# Reshaping a nanobody against a Dabb family protein

The surface this nanobody covered was mostly helical: a long stretch of the target offering aromatic and small nonpolar side chains among charged ones, a second helical patch, and a glutamine on a strand. The target was a Dabb family protein from an unclassified Aureispira.

Target sequence: MGCKLEKMLRHIVLFKIFDPEHNIPKAMAFFYTLPEIEEVQHFSLQQDQDSILLYTEFESKAALKIYLEHDIHTEVKRNTERLIEEKKIFDF

Starting nanobody: QVKLQQSGGGLVQPGGSLRLSCAASESISGKAAMGWYRQAPGNQRELVATIYRYGYTYYADSVKGRFTISRDNAKNTVYLQMNNLEPGDTAVYYCNLFIFRLGVPPKEYWGQGTQVTVSS

Predicted complex (target, then binder):
Amino acid sequence: MGCKLEKMLRHIVLFKIFDPEHNIPKAMAFFYTLPEIEEVQHFSLQQDQDSILLYTEFESKAALKIYLEHDIHTEVKRNTERLIEEKKIFDF
Amino acid sequence: QVKLQQSGGGLVQPGGSLRLSCAASESISGKAAMGWYRQAPGNQRELVATIYRYGYTYYADSVKGRFTISRDNAKNTVYLQMNNLEPGDTAVYYCNLFIFRLGVPPKEYWGQGTQVTVSS
């Protein structure tokens, strides 16, 4: 019955962006719609010259799956995938 | 269909200040990013500052601490307050608006450009 001590699942993605001066603002604008997804418990974005760090937390792997399959997430992926040169995913 | 009308700019001495404005012909609330780019002669256009949803901002390292981007949604206007100007800030400044709605292709708009000259 110790539900209050459950560890949040961290889903962290590092994106390297093509033509970053022009495309980072576009990708960031889309990424800022992701917090509308109810399952997201924590959300932050950081950017530098050519990369974006997306930090999210979820209550469970099931919650993360709902997020990844959500219509908002699908639309964001569709509009940003051509902007992304490389991505690395860290779940823990 | 969205038109961006820039104003402000001009000639200023080093250490001076200017405020650039960019008024959009339609509402800019919601799913948008607005920002400022600049281009000096012989250089590529570079990002200066961006403002996003929820008021998050980004600044190029060369202007951080001296420039402030802000937005007035009631006036559909974004501003760039430029303080402690240096000769290296001399450029044509362009307002940029990136608008999207889920399920609708995104659109990008540019202002006409405003000359800023920092010279003694």
């Amino acid at each position: 019955m110790g539900c209050k001590l459950e560890k949040m699942l961290r889903h962290i993605v590092l994106f390297k962006i093509f033509d970053p001066e022009h495309n980072i603002p576009k990708a960031m604008a889309f990424f800022y719609t992701l917090p509308e997804i109810e399952e997201v418990q924590h959300f932050s974005l950081q950017q530098d010259q050519d990369s974006i760090l997306l930090y999210t937390e979820f209550e469970s792997k099931a919650a993360l799956k709902i997020y990844l399959e959500h219509d908002i997430h699908t639309e964001v992926k569709r509009n940003t995938e051509r902007l992304i040169e490389e991505k690395k995913i860290f779940d823990f | 269909q969205v038109k961006l009308q820039q104003s402000g700019g001009g000639l200023v001495q080093p250490g001076g200040s200017l405020r650039l404005s960019c008024a959009a012909s339609e509402s800019i609330s919601g799913k948008a990013a607005m920002g400022w780019y600049r281009q000096a002669p012989g250089n590529q256009r570079e990002l200066v500052a961006t403002i996003y949803r929820y008021g998050y901002t980004y600044y190029a390292d060369s202007v951080k601490g001296r420039f402030t981007i802000s937005r007035d949604n009631a006036k559909n206007t974004v501003y760039l307050q430029m303080n402690n100007l240096e000769p290296g800030d001399t450029a044509v400044y362009y307002c940029n608006l990136f608008i999207f709605r889920l399920g609708v292709p995104p659109k990008e708009y540019w202002g006409q450009g405003t000359q800023v000259t920092v010279s003694s």

Every structure and effect described here was computed, and none rests on a binding measurement. Residues are numbered sequentially along each chain, not by an antibody scheme. Each step made a pair of replacements in the template, meaning the best design up to that point.

## Step 1: Y52F and Y56N

In silico, the Y52F/Y56N variant's affinity fell far below the template's. In the binder's CDR2, Tyr52 had rested against target Pro25, Met28 and Tyr32 and hydrogen-bonded to Gln47, while Tyr56 also leaned on Tyr32. The variant could not be docked with confidence. Losing a hydroxyl at one position and a ring at the other could each have contributed.

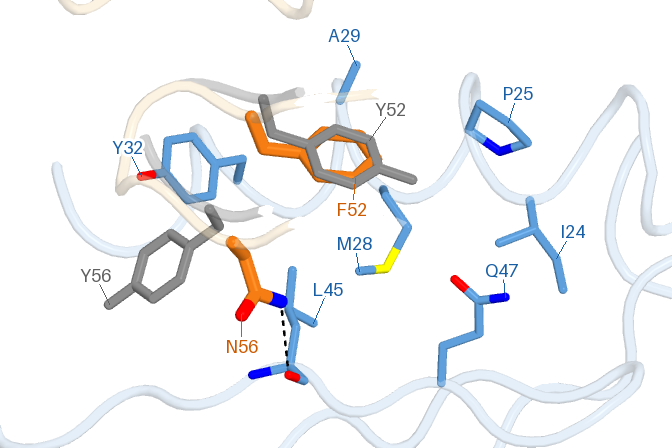
Y52F and Y56N near target Pro25, Met28, Tyr32 and Gln47, with old side chains gray, new ones orange and target residues blue. Only one of the repeated predictions is pictured each time, with dashes for its possible hydrogen bonds; the text goes by what most predictions agree on, which may be fewer bonds.

## Step 2: A32L and Y52F

For this binder, A32L with Y52F was predicted to hinder binding severely. Ala32, in the binder's CDR1, had made no lasting contact, and no reliable pose emerged to show where leucine would sit. The recurrence of Y52F cast suspicion on the missing hydroxyl.

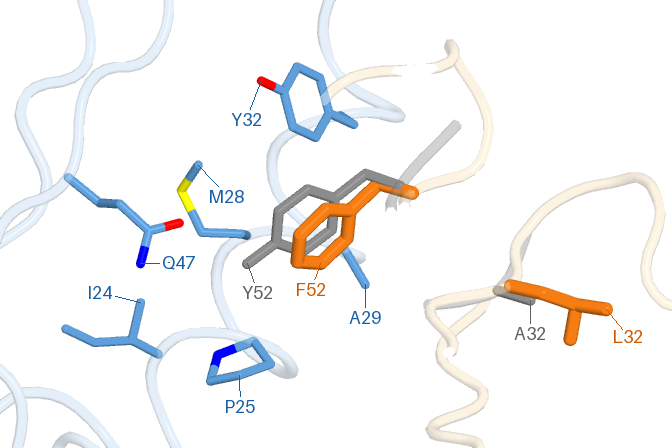
A32L and Y52F laid onto the template's pose, near target Pro25, Met28, Ala29 and Tyr32.

## Step 3: Y52F and R53F

Y52F and R53F may have rendered the binder far less potent than the template, according to the prediction. Binder Arg53, in CDR2, had formed a salt bridge with target Glu36, which uncharged phenylalanine cannot do. The pose was again uncertain, and that loss could not be separated from the change at 52.

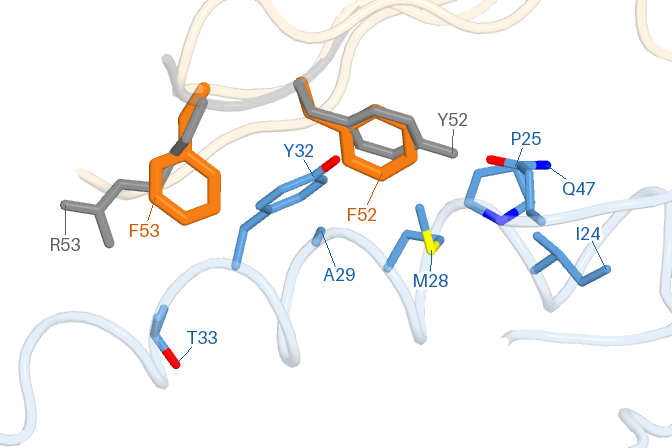
Y52F and R53F laid onto the template's pose, near target Met28, Tyr32, Thr33 and Gln47.

## Step 4: Y58L and F100W

With Y58L and F100W, predicted binding stayed about where it was. In the binder's CDR2, Tyr58 had lain against target Gln47, and leucine added Pro25 and Met28. In CDR3, Phe100 had covered target Ala29, Phe30 and Thr33; the larger tryptophan gave up Ala29 but reached Glu75 and Val76.

Elsewhere, binder Tyr52 moved its hydrogen bond from target Gln47 to the Pro25 backbone. Target Glu21 lost its backbone hydrogen bond with binder Tyr37 and came near the like-charged binder Glu46. Gains and losses may have cancelled, and the template was unchanged.

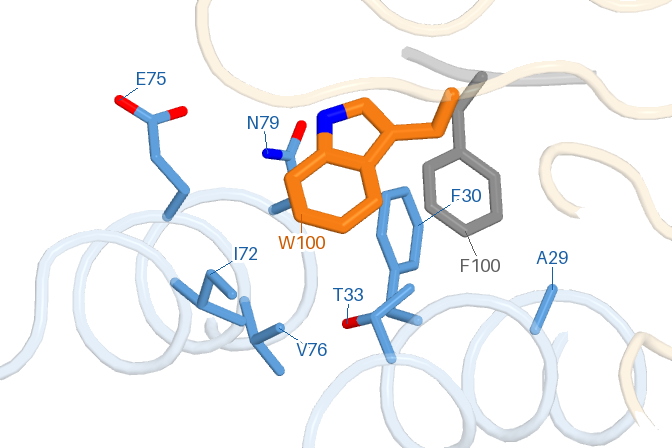
F100W among target Phe30, Thr33, Glu75 and Val76.

## Step 5: Y52F and Y54N

The computed affinity of the Y52F/Y54N variant declined steeply. Binder Tyr54, in CDR2, had lain against target Tyr32, and asparagine offers much less surface for such packing. Like the earlier Phe52 variants, this one had no dependable pose.

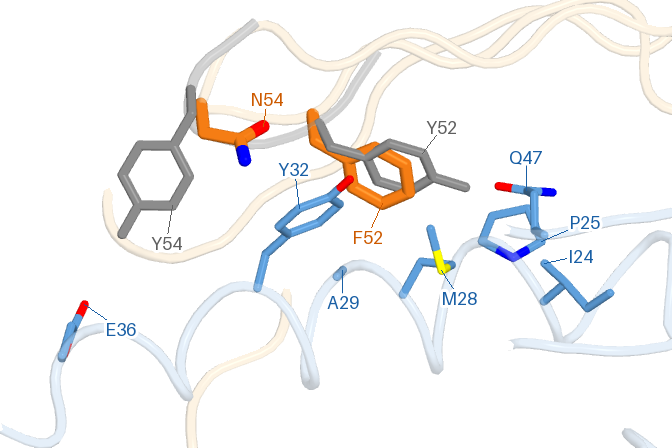
Y52F and Y54N laid onto the template's pose, near target Met28, Tyr32, Glu36 and Gln47.

## Step 6: Y52L and V104S

In the model, Y52L with V104S hindered binding greatly, and the complex could not be placed reliably. Binder Val104, in CDR3, had only grazed target Glu75. That made leucine at 52, with neither ring nor hydroxyl, the likelier cause.

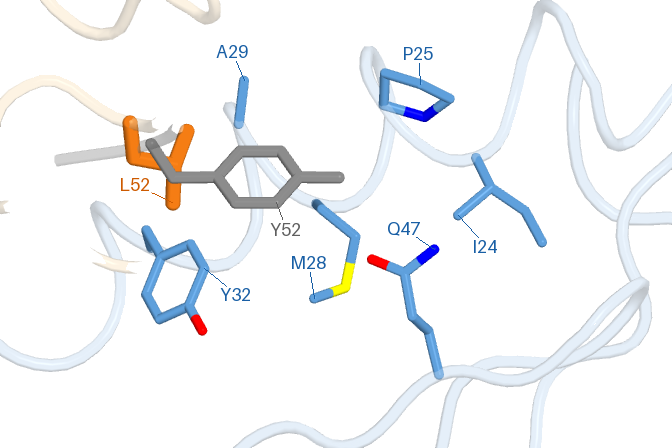
Y52L laid onto the template's pose, near target Pro25, Met28, Tyr32 and Gln47.

## Step 7: Y52L and G103Q

Y52L and G103Q were expected to leave the binder much less potent. Binder Gly103 had hydrogen-bonded to target Glu75 through its backbone, and glutamine permits fewer loop conformations. With no trustworthy pose and Tyr52 also gone, glycine's own importance remained open.

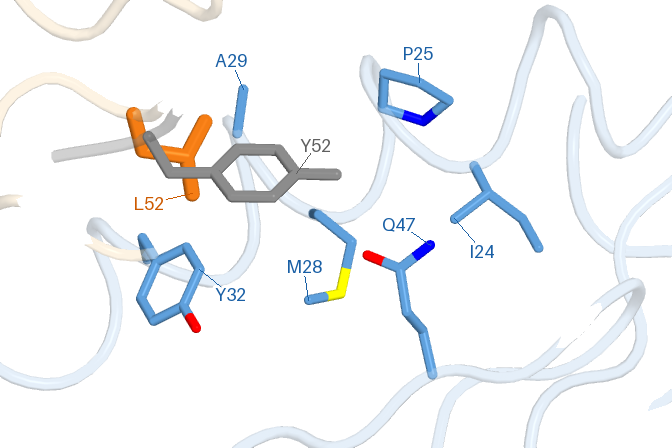
Y52L laid onto the template's pose, beside target Ile24, Pro25, Met28 and Tyr32.

## Step 8: F100I and P106L

When it came to F100I and P106L, modelled binding got worse. Binder Ile100 kept target Ala29 and Phe30 but lost Thr33. Replacing Pro106 in CDR3 preserved its Phe30 contact and added target Lys26. Meanwhile, binder Phe98 left target Ala29 and Phe30 for Pro25, suggesting that the loop covered the helix less well.

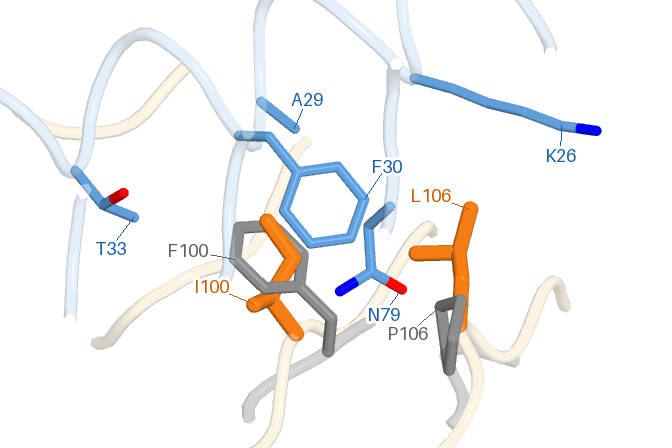
F100I and P106L near target Lys26, Ala29, Phe30 and Thr33.

## Step 9: A32L and F100W

In silico, the A32L/F100W variant's affinity improved over the template's. Where alanine had made no steady contact, binder Leu32 met target Ala29 and Phe30. Trp100 again traded target Ala29 for Glu75 and Val76, and binder Leu102 gained target Asp71. Leucine plausibly covered the nonpolar spot that tryptophan vacated, although neither replacement was tested alone.

The gain came despite binder Glu46 nearing target Glu21, and despite binder Tyr37, Tyr52 and Glu108 losing hydrogen bonds to target Glu21, Gln47 and His22, respectively. The Gln47 bond alone therefore seemed unlikely to explain Tyr52's value. This variant became the template.

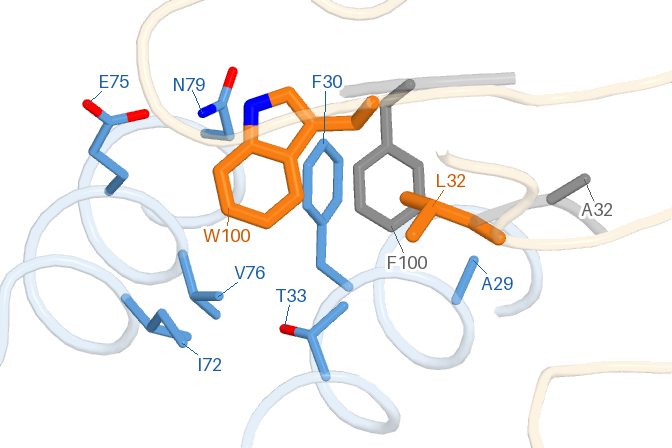
A32L and F100W near target Ala29, Phe30, Thr33, Glu75 and Val76.

## Step 10: Y52D and Y54N

For this binder, Y52D with Y54N was predicted to harm binding badly, and no credible pose was found. Binder Tyr52 had been seated on target Met28, Ala29 and Tyr32, a largely nonpolar patch ill suited to a short, charged aspartate. Binder Tyr54 had only brushed target Tyr32, Pro35 and Glu36, so it was the less likely culprit.

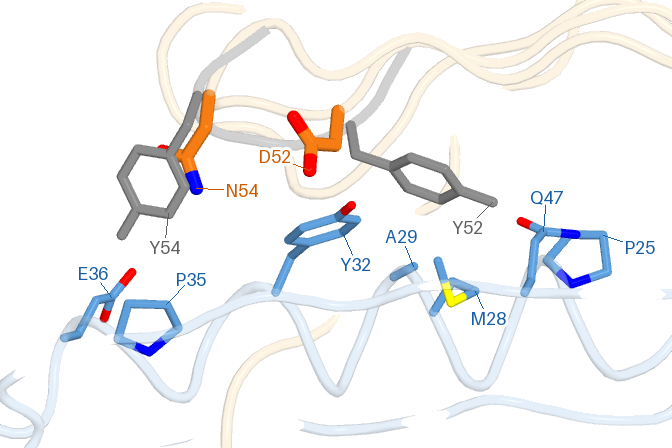
Y52D and Y54N laid onto the template's pose, near target Met28, Ala29, Tyr32 and Pro35.

## Step 11: Y58L and E108D

Y58L and E108D may have made the binder more potent than the template, by the model's estimate. Position 58 moved from target Gln47 to Pro25 and Met28, natural partners for leucine. In CDR3, binder Glu108 had scarcely reached target Lys26, whereas the shorter aspartate formed a salt bridge with it. Binder Tyr52 also gained a hydrogen bond to the target's Pro25 backbone, and Tyr54 settled against target Pro35.

Either replacement could have supplied the gain. Both were carried forward in the new template.

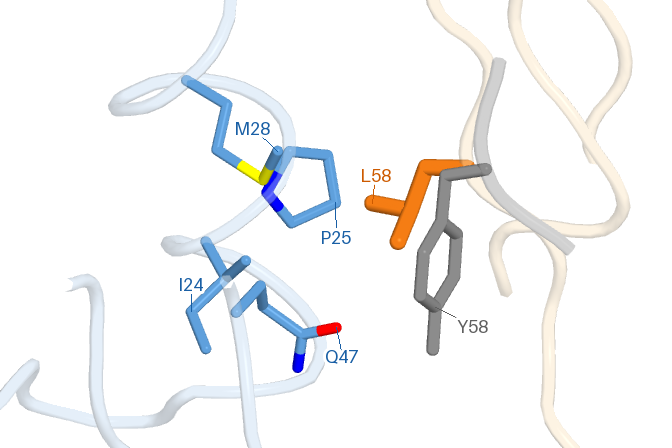
Y58L beside target Ile24, Pro25, Met28 and Gln47.

## Step 12: L58S and F98L

With L58S and F98L, computed binding got much worse. Binder Ser58 hydrogen-bonded to target Gln47 but abandoned Pro25 and Met28. Phe98 in CDR3 had pressed against target Lys26, Ala29 and Phe30, while leucine merely skimmed the latter two. Binder Tyr52's bond to target Pro25 and Asp108's salt bridge also disappeared. The smaller side chains apparently loosened the fit along the helix.

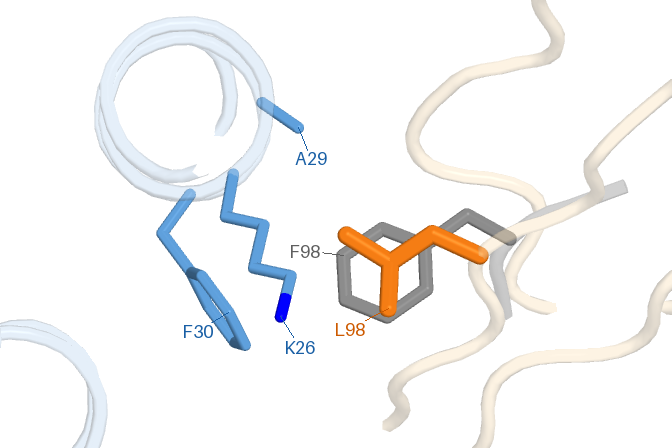
F98L facing target Lys26, Ala29 and Phe30.

## Step 13: Y54F and Y56I

The Y54F/Y56I variant's predicted affinity dropped far below the template's. Binder Tyr54 had rested on target Pro35, but phenylalanine made only glancing contact there and with Tyr32. Binder Ile56 still met target Tyr32, as tyrosine had. These modest shifts did not explain so large a decline.

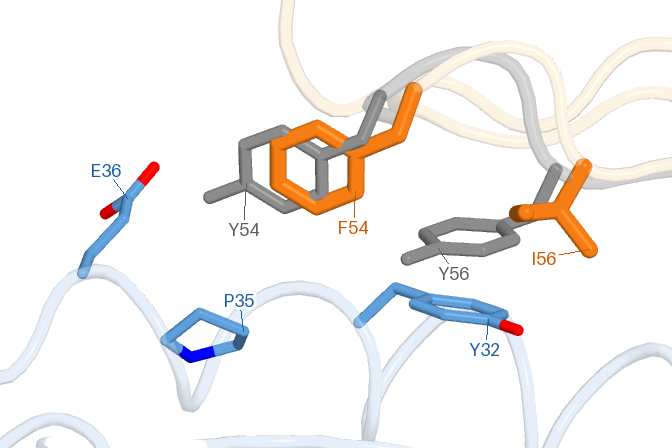
Y54F and Y56I near target Tyr32, Pro35 and Glu36.

## Step 14: Y54V and N96L

Together, Y54V and N96L hindered binding in the model. Binder Val54 lay against target Tyr32 instead of Pro35. In CDR3, Asn96 had lightly touched target Lys26, and leucine found no stable partner. New packing elsewhere, including binder Leu32 on target Thr33, did not compensate. Losing Pro35 may have mattered, as in step 13.

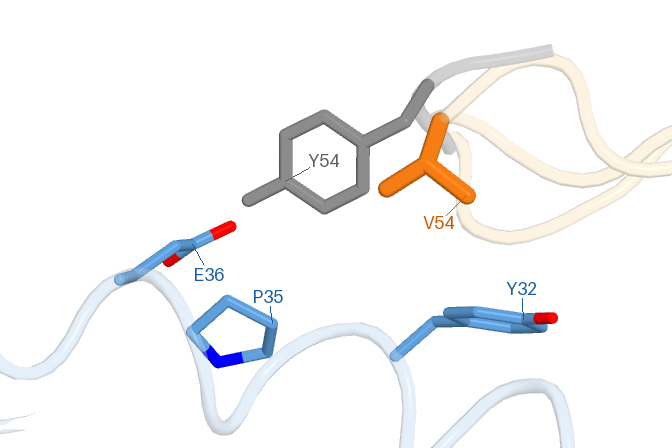
Y54V near target Tyr32, Pro35 and Glu36.

## Step 15: P106N and D108F

P106N and D108F were predicted to render the binder far less potent, leaving its pose unresolved. Binder Pro106 had sat against target Phe30, and Asp108 had paired with target Lys26. A polar residue at the nonpolar contact and an uncharged ring at the salt bridge probably suited neither site.

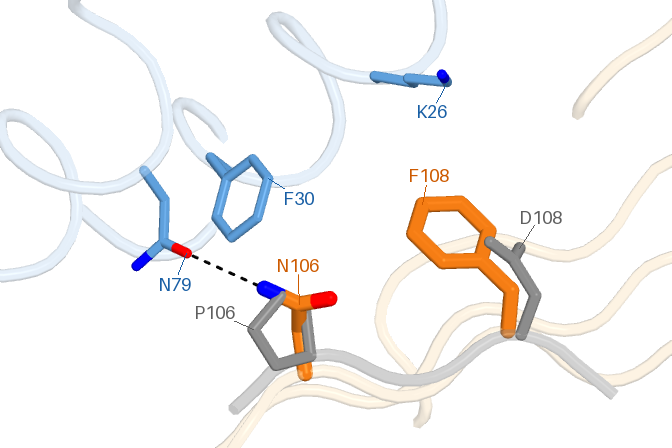
P106N and D108F near target Lys26, Phe30 and Asn79.

## Step 16: P106V and D108E

As for P106V and D108E, predicted binding became much worse. Binder Val106 kept proline's contact with target Phe30, but Glu108 only grazed target Lys26, and binder Tyr54 lost target Pro35. The broken salt bridge, the loss of proline's rigidity, or both may have been responsible.

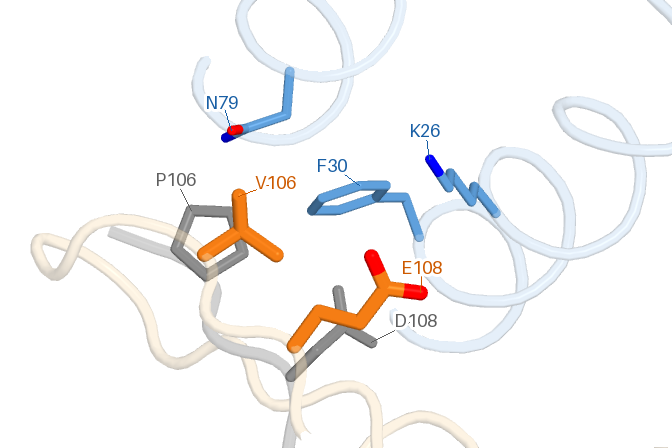
P106V and D108E beside target Lys26, Phe30 and Asn79.

## What the target wanted

The best design came from step 11 and carried A32L, Y58L, F100W and E108D. Its predicted binding was far better than the starting nanobody's, and its interface was modelled with confidence.

Final sequence: QVKLQQSGGGLVQPGGSLRLSCAASESISGKLAMGWYRQAPGNQRELVATIYRYGYTLYADSVKGRFTISRDNAKNTVYLQMNNLEPGDTAVYYCNLFIWRLGVPPKDYWGQGTQVTVSS

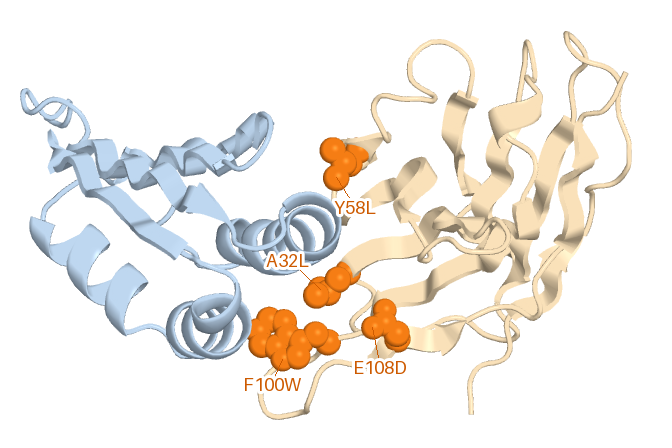
The whole final complex, with the target pale blue, the binder pale orange and side chains that differ from the start as orange spheres.

The predictions favored broad nonpolar coverage of the target's helices, though paired replacements left individual contributions uncertain. Binder Leu32, Phe98 and Pro106 gathered around target Phe30, Trp100 reached from there to Glu75 and Val76, and Leu58 covered target Pro25 and Met28.

In CDR2 they favored tyrosine at 52, whose ring met target Met28, Ala29 and Tyr32 while it hydrogen-bonded to the Pro25 backbone. Tyrosines at 54 and 56 added packing on target Pro35 and Tyr32. The preferred design also had complementary charges, with binder Arg53 facing target Glu36 and the short Asp108 facing target Lys26.

Above all, the predictions argued against replacing binder Tyr52, since every such variant lost a reliable pose. They also disfavored the variants with smaller side chains at 98 or 100, serine at 58, or anything tried in place of Tyr54 or Pro106, even when the new residue kept a local contact.